Substitutions in an antibody Fv against HPr

We start with an antibody Fv whose heavy and light chains sit together over a helix, and the strand and loop beside it, on the bacterial phosphocarrier protein HPr. Every structure and outcome here comes from computation rather than measurement.

The target: MEKEIIIGSTAGLHATLAAKVVQTASKYAVDIKLYYKDKTVDLKSILGLMSLAVPKGENVKIVAAGPHAEEAIKEIASILG

The starting design: VH: QVQLQESGPGLVKPSETLSLTCTVSGFSVSNQLWHWVRQAPGKGLEWLGVIYNSEFTNYNTPFTSRLTISVDTSKNQFSLKLSSVTAADTAVYYCARALYPGYFHWGQGTLVTVSS VL: EIVLTQSPDFQSVTPKEKVTITCRASQSVNKNLHWYQQKPDQSPKLLIKHATQSVSGIPSRFSGSGSGTDFTLTINSLEAEDAATYYCQQTLYLPVTFGQGTKLEIK

Co-folded model of the target and the binder:
């Protein structure tokens, strides 16, 4: 299950937003990854996600596999975009 | 080239506060993940905590009551304060920068001895 | 907390031999596992990043393999200068954790 998302936050994927995404992803027992350009991070990792520093308006792809993957992507997409 | 240099007193008395500064050269301290790690003589590496700007900190559980990590953007530095030290806090202290996808670029380390 | 268990703790080795050091994680860290070399009175030096990726300036005799919970650092033909302590590090979850170390000495 995958979805492309444009970062809507005016500050981009900053620390507060990253923390919320990680907390949300951690609720699910699925493997969830975020792709940005040529980089990949685990969405359950605050360190990985913050290391990307994705700007506003940039396109990212979220990929999830496992039970409730569609629900996880839906909730994370509502936070990012 | 990014360089990290730890500085501070090499000797600290028990019950006092250990205070260290990491000076960052060749790169801005802002918008980076900065870590502190220590290593007691003859022992392994022990992660202390991380800071990102003034927005995010996380401290290893044994240190949550004694440790403060902070950033000073005007001096391009980040710092560590460890209160109420004992001999068990004697170690080489390293500052480090996390690079994608998470590995560390290390400072040179500074030995801090806690002794009367 | 992710516990990283290295094996062996200590090994006395002969130059030119192949050396294998393992690191086992208590739960999956995917590829978020890095290897460092540390010599006395020096800071750790990165050898392998992201489980398998080479690092500029590191001799090609060093290689890494694995993903998930089981990782290996290999020194294909040991040099005398490789006497050091080796650490694995995981960076997927906080707290960041290290293996207990593997000390290599030259016979």
């Amino acid at each position: 299950m995958e979805k492309e998302i444009i970062i809507g936050s005016t500050a981009g994927l900053h620390a507060t937003l990253a923390a919320k995404v990680v907390q949300t992803a951690s609720k699910y027992a699925v493997d969830i990854k975020l792709y940005y350009k040529d980089k990949t991070v685990d969405l359950k990792s605050i360190l990985g996600l913050m290391s990307l520093a994705v700007p506003k308006g940039e396109n990212v792809k979220i990929v999830a596999a496992g039970p409730h993957a569609e629900e996880a992507i839906k909730e994370i997409a509502s936070i990012l975009g | 080239q990014v360089q990290l240099q730890e500085s501070g007193p090499g000797l600290v008395k028990p019950s006092e506060t250990l205070s260290l500064t990491c000076t960052v050269s060749g790169f801005s301290v802002s918008n980076q993940l900065w870590h502190w790690v220590r290593q007691a003589p003859g022992k392994g590496l022990e992660w202390l905590g991380v800071i990102y700007n003034s927005e995010f900190t996380n401290y290893n559980t044994p240190f949550t009551s004694r440790l403060t990590i902070s950033v000073d953007t005007s001096k391009n530095q980040f710092s560590l304060k460890l209160s109420s030290v004992t001999a068990a806090d004697t170690a080489v202290y390293y500052c480090a920068r996390a690079l994608y996808p998470g590995y560390f670029h290390w400072g040179q380390g500074t030995l801090v001895t806690v002794s009367s | 907390e992710i516990v990283l268990t290295q094996s062996p703790d200590f090994q006395s080795v002969t130059p030119k031999e192949k050396v294998t050091i393992t690191c086992r994680a208590s739960q999956s860290v995917n590829k978020n596992l890095h290897w460092y070399q540390q010599k006395p009175d020096q800071s750790p030096k990165l050898l392998i990043k992201h489980a398998t990726q080479s690092v500029s300036g590191i001799p090609s005799r060093f290689s890494g393999s694995g993903s998930g919970t089981d990782f290996t650092l290999t020194i294909n033909s040991l040099e005398a200068e490789d006497a050091a302590t080796y650490y694995c590090q995981q960076t997927l979850y906080l707290p960041v954790t290290f293996g207990q170390g593997t000390k290599l000495e030259i016979k």

Numbering runs sequentially along each chain, without an antibody scheme. Binder residues are marked heavy or light.

Target Leu47, on the helix, is surrounded by heavy Leu33, His35 and Val50 and light Leu94. Heavy Tyr52 and Phe56 lie against target Met50, and heavy Glu55 reaches target Ala15. Heavy Tyr100 rests on the target strand around Thr40, while light Asn30 and Leu92 meet target Asp42.

Trial 1. We try light p.Leu92Ile in CDR-L3, where the leucine touches target Asp42 and Ser45 and its backbone hydrogen-bonds to Ser45. Introducing it is predicted to raise binding, so we carry it forward. Isoleucine keeps the Asp42 contact and the hydrogen bond, while heavy Leu33 and His35 lose touch with target Leu47. These contacts do not explain the gain, though a beta-branched side chain may steady the loop.

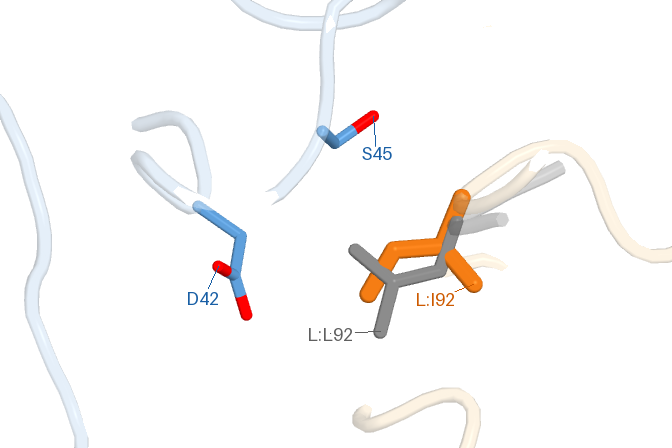
Light p.Leu92Ile beside target Asp42 and Ser45, with the old side chain gray, the new one orange and target residues blue. Only one of the repeated predictions is pictured each time, with dashes for its possible hydrogen bonds; the text goes by what most predictions agree on, which may be fewer bonds.

Trial 2. Here we take heavy p.Tyr100Asp + light p.Thr91Trp. The CDR-H3 tyrosine touches target Lys39 and Leu52 and hydrogen-bonds to the Thr40 backbone, while the CDR-L3 threonine grazes target Ser45 and Leu47. Predicted binding is far looser than for the best design so far. No reliable arrangement of the complex emerges. Losing the ring or crowding the helix with tryptophan could each be responsible.

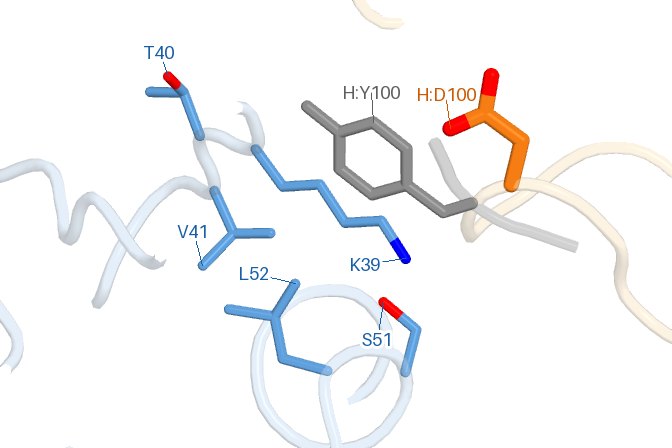
Heavy p.Tyr100Asp laid onto the earlier pose, with target Lys39, Thr40, Val41, Ser51 and Leu52.

Trial 3. Heavy p.Asn58Asp changes a CDR-H2 residue with no lasting target contact. In the model, this variant looks like a much worse binder than the best design so far. Its placement on HPr is uncertain, and no direct contact accounts for that. Perhaps the added negative charge disturbs the neighbouring loops.

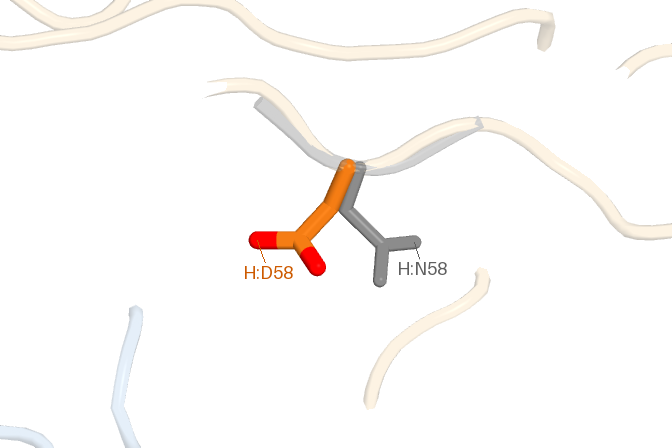
Heavy p.Asn58Asp laid onto the earlier pose, with no target residue near enough to draw.

Trial 4. Light p.Tyr93Thr replaces a CDR-L3 ring that leans on target Lys44. Set against the best design so far, its predicted binding is about the same, and we keep the tyrosine. Threonine makes no persistent contact, but heavy Leu33 regains target Leu47 and the light Thr91 backbone hydrogen-bonds to target Ser45. Either these compensate, or the lysine contact probably matters little.

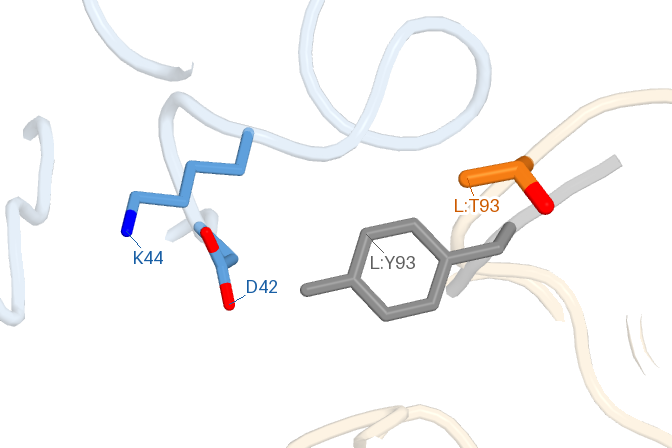
Light p.Tyr93Thr with target Asp42 and Lys44.

Trial 5. Next door, light p.Leu94Gln replaces a leucine resting against target Leu47. Introducing it is predicted to lower binding sharply. The model cannot place this variant with confidence. A likely reason is that glutamine puts a polar amide against a hydrocarbon side chain, which offers it no hydrogen-bond partner.

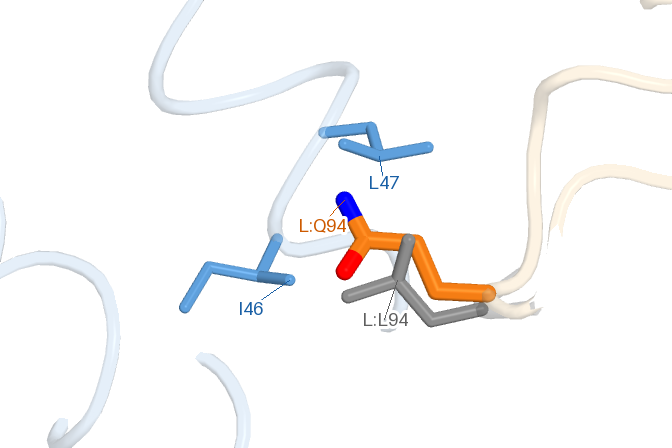
Light p.Leu94Gln laid onto the earlier pose, with target Ile46 and Leu47.

Trial 6. Now consider heavy p.Ala98Tyr + light p.Gln53Glu, in CDR-H3 and CDR-L2. Neither original residue is in steady contact with the target. Predicted binding is far tighter than for the best design so far, and both substitutions go forward alongside light Ile92. Heavy Tyr98 reaches target Leu47, Gly48 and Ser51. Heavy Leu33, His35 and Val50 also close on Leu47, although heavy Tyr100 lets go of target Leu52. Light Glu53 still makes no steady contact. The ring plausibly fills the space over the glycine, but this pair alone cannot divide the credit.

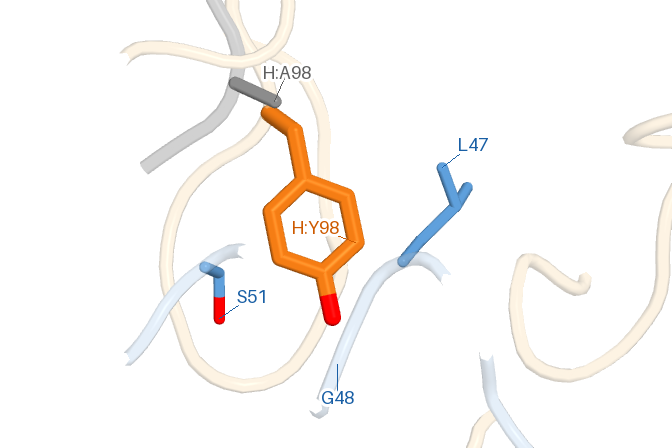
Heavy p.Ala98Tyr with target Leu47, Gly48 and Ser51.

Trial 7. Heavy p.Tyr98Glu exchanges that ring, lying over target Leu47, Gly48 and Ser51, for an acid. The modelled variant looks like a far worse binder than the best design so far. We get no dependable pose. Burying a carboxylate against this uncharged stretch of helix is probably costly.

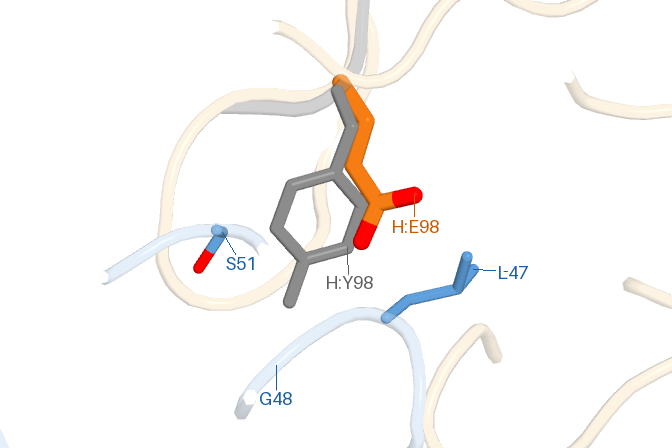
Heavy p.Tyr98Glu laid onto the earlier pose, with target Leu47, Gly48 and Ser51.

Trial 8. Heavy p.Tyr98Phe removes just the hydroxyl from the ring on that same patch. Set against the best design so far, its computed binding is inferior. Phenylalanine still touches target Leu47, Gly48 and Ser51, and heavy Phe56 gains target Ala15, so the contacts leave the drop unexplained. The hydroxyl may suit the polar surroundings of the serine, though no hydrogen bond is seen.

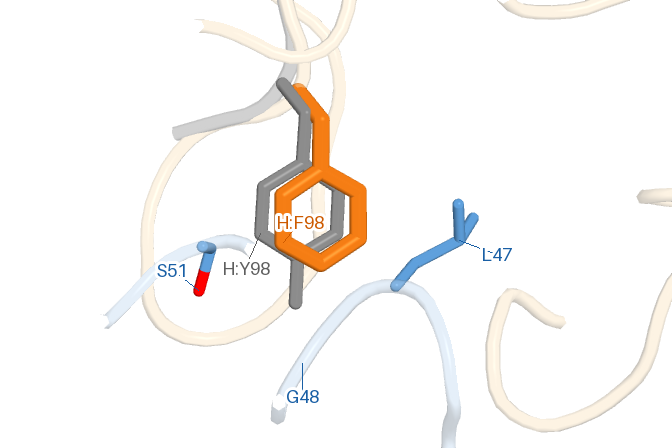
Heavy p.Tyr98Phe with target Leu47, Gly48 and Ser51.

Trial 9. We turn to heavy p.His35Tyr + light p.Leu94Met. The CDR-H1 histidine touches target Leu47, and the leucine touches target Ile46 and Leu47. Introducing the pair is expected to lower binding greatly. The complex is too uncertain for us to read its contacts. The pocket around Leu47 may not accept a larger ring or a reshaped wall, and we cannot say which.

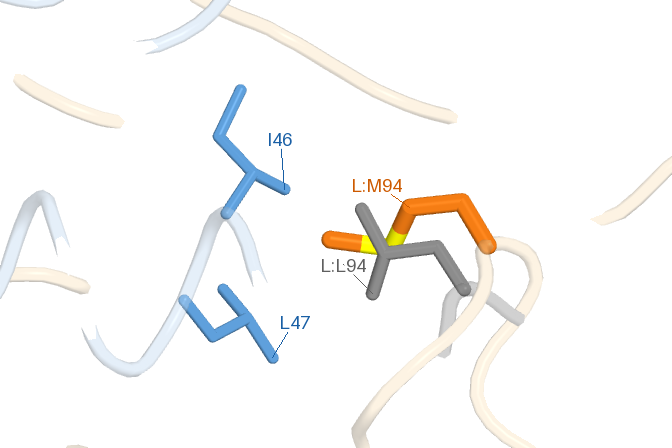
Light p.Leu94Met with target Ile46 and Leu47.

Trial 10. Heavy p.Tyr98Glu + light p.Ile92Leu alters both the ring on the target helix and the isoleucine against target Asp42 and Ser45. Binding is computed to be far looser than for the best design so far. Again there is no trustworthy placement. Glutamate alone does this in trial 7, so we learn little about the leucine.

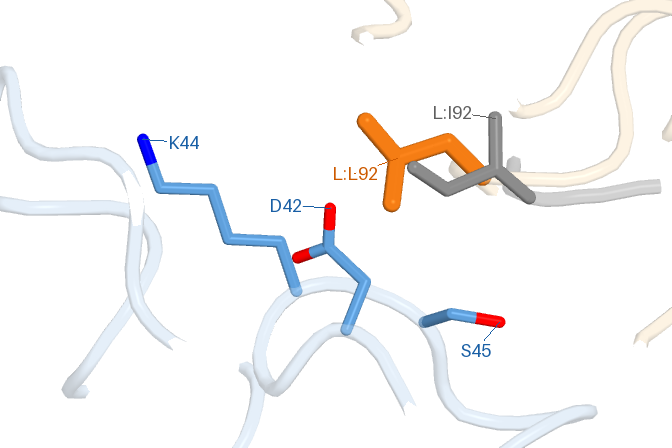
Light p.Ile92Leu with target Asp42, Lys44 and Ser45.

Trial 11. Heavy p.Tyr52Leu + heavy p.Tyr98Phe changes the CDR-H2 tyrosine on target Met50 and the CDR-H3 tyrosine on target Leu47, Gly48 and Ser51. In prediction, the variant looks like a worse binder than the best design so far. Both new side chains keep those contacts. The result resembles that of phenylalanine alone, which suggests that leucine adds no large penalty.

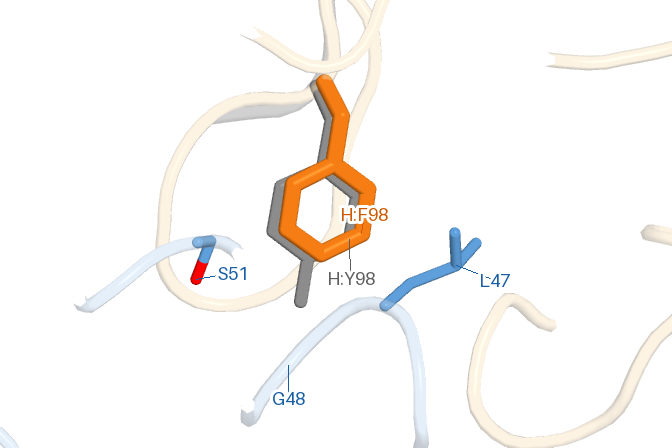
Heavy p.Tyr98Phe beside target Leu47, Gly48 and Ser51.

Trial 12. With heavy p.Tyr98Phe + light p.Ile92Leu, we change the ring over target Gly48 and the isoleucine that touches target Asp42 and hydrogen-bonds to Ser45. Set against the best design so far, predicted binding is far inferior. Phenylalanine keeps its helix contacts. Light Leu92 touches target Asp42, Lys44 and Ser45 but lacks the backbone hydrogen bond, and heavy Val50 loses target Leu47. The drop exceeds that of trial 8, supporting the idea that isoleucine positions its loop better.

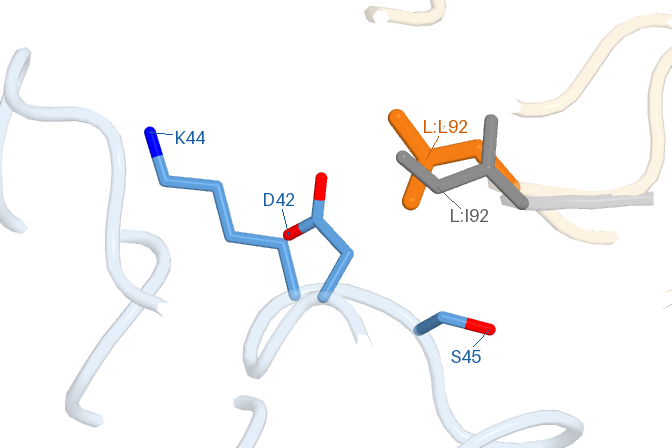
Light p.Ile92Leu beside target Asp42, Lys44 and Ser45.

Trial 13. Next is heavy p.Tyr100Asp + light p.Val96Leu. The tyrosine lies on target Lys39 and Val41 and hydrogen-bonds to the Thr40 backbone, while the CDR-L3 valine just brushes target Leu47. Introducing both is predicted to lower binding steeply. Aspartate retains only Lys39. The leucine now presses on Leu47, but heavy His35 loses that residue, heavy Glu55 loses target Ala15, and light Ile92 loses its hydrogen bond to target Ser45. Either substitution might shift the whole fit.

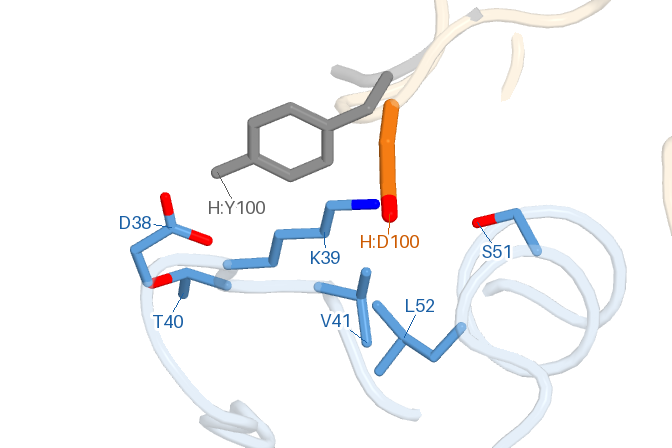
Heavy p.Tyr100Asp with target Asp38 through Val41, Ser51 and Leu52.

Trial 14. Heavy p.Tyr100Asp now comes alone, replacing the ring along target Lys39, Thr40 and Val41. Modelled binding is far looser than for the best design so far. Aspartate holds no stable contact, and this substitution is evidently enough for a large loss. It is probably too short to cover the strand, and nearby target Asp38 may repel it.

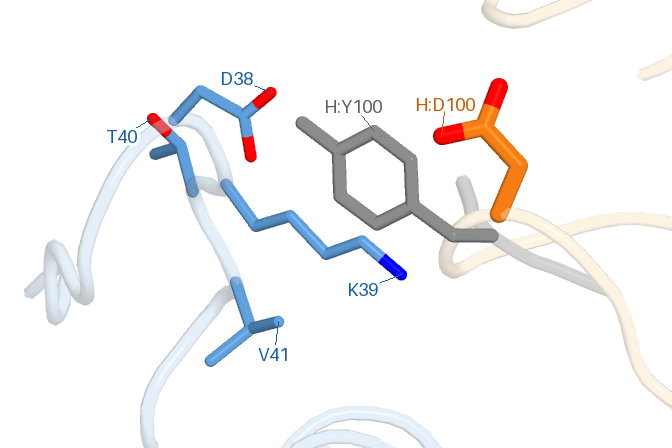
Heavy p.Tyr100Asp with target Asp38, Lys39, Thr40 and Val41.

Trial 15. Light p.Thr91Met + light p.Ile92His changes neighbours in CDR-L3. The threonine skims target Ser45 and Leu47, and the isoleucine sits against target Asp42 and Ser45. The computed variant looks like a worse binder than the best design so far. Methionine reaches Leu47 as heavy His35 loses it. Histidine keeps Asp42 and the backbone hydrogen bond to Ser45, but no longer packs against the serine. Competition around Leu47 or a poorer loop fit could be the cause.

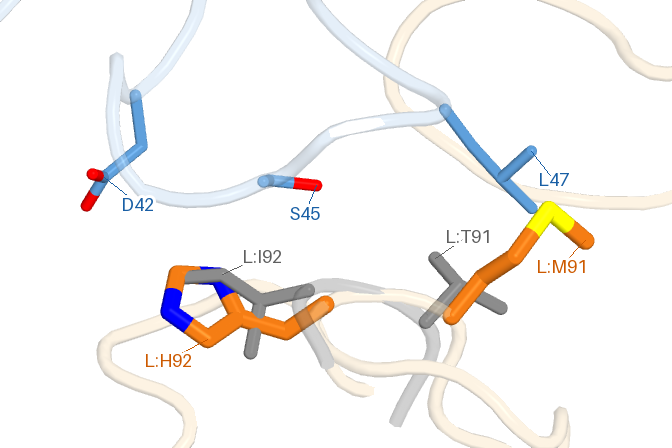
Light p.Thr91Met + light p.Ile92His with target Asp42, Ser45 and Leu47.

Trial 16. Heavy p.Tyr98Met puts a flexible, nonpolar chain where the ring covers target Leu47, Gly48 and Ser51. Set against the best design so far, its predicted binding is far inferior. Methionine touches only Leu47, and heavy His35 loses its contact there. Hydrophobicity alone seems insufficient without a broad, flat face to lay across the helix.

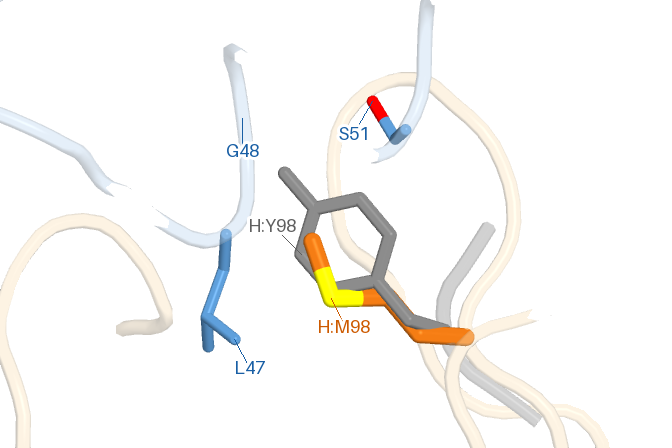
Heavy p.Tyr98Met with target Leu47, Gly48 and Ser51.

The best design overall comes from trial 6 and carries heavy p.Ala98Tyr + light p.Gln53Glu + light p.Leu92Ile. Its interface is modelled with confidence, and it is predicted to bind far better than the starting design.

Its sequence: VH: QVQLQESGPGLVKPSETLSLTCTVSGFSVSNQLWHWVRQAPGKGLEWLGVIYNSEFTNYNTPFTSRLTISVDTSKNQFSLKLSSVTAADTAVYYCARYLYPGYFHWGQGTLVTVSS VL: EIVLTQSPDFQSVTPKEKVTITCRASQSVNKNLHWYQQKPDQSPKLLIKHATESVSGIPSRFSGSGSGTDFTLTINSLEAEDAATYYCQQTIYLPVTFGQGTKLEIK

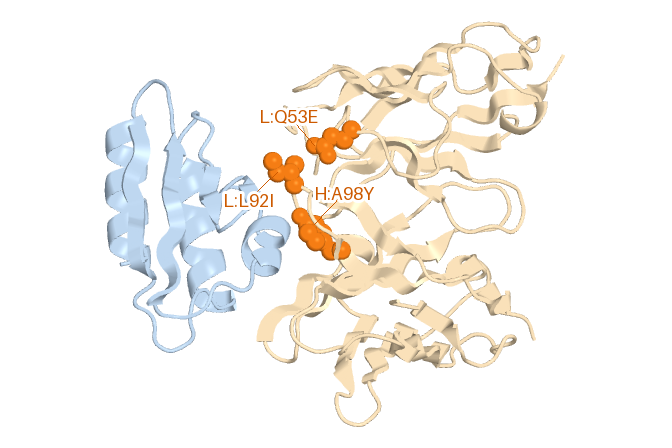
The final complex, with the target pale blue, the binder pale orange and side chains that differ from the start as orange spheres.

So what does HPr want from a binder? The predictions favor a snug, largely nonpolar pocket around target Leu47, built from heavy Leu33, His35 and Val50 and light Leu94, with heavy Tyr52 and Phe56 covering target Met50. At heavy 98 they favor an aromatic ring across target Gly48 and Ser51, with tyrosine ahead of phenylalanine and well ahead of methionine or glutamate. Beside the helix, they favor heavy Tyr100 on the target strand and light Ile92 at target Asp42 and Ser45, where light Asn30 also hydrogen-bonds to Asp42. Light 93 tolerates threonine, and the contribution of light Glu53 remains unknown.

The predictions argue against acids at heavy 58, 98 and 100, and against glutamine at light 94. Bulkier residues at heavy 35, light 91 and light 96 also call for caution, though each appears only alongside another substitution.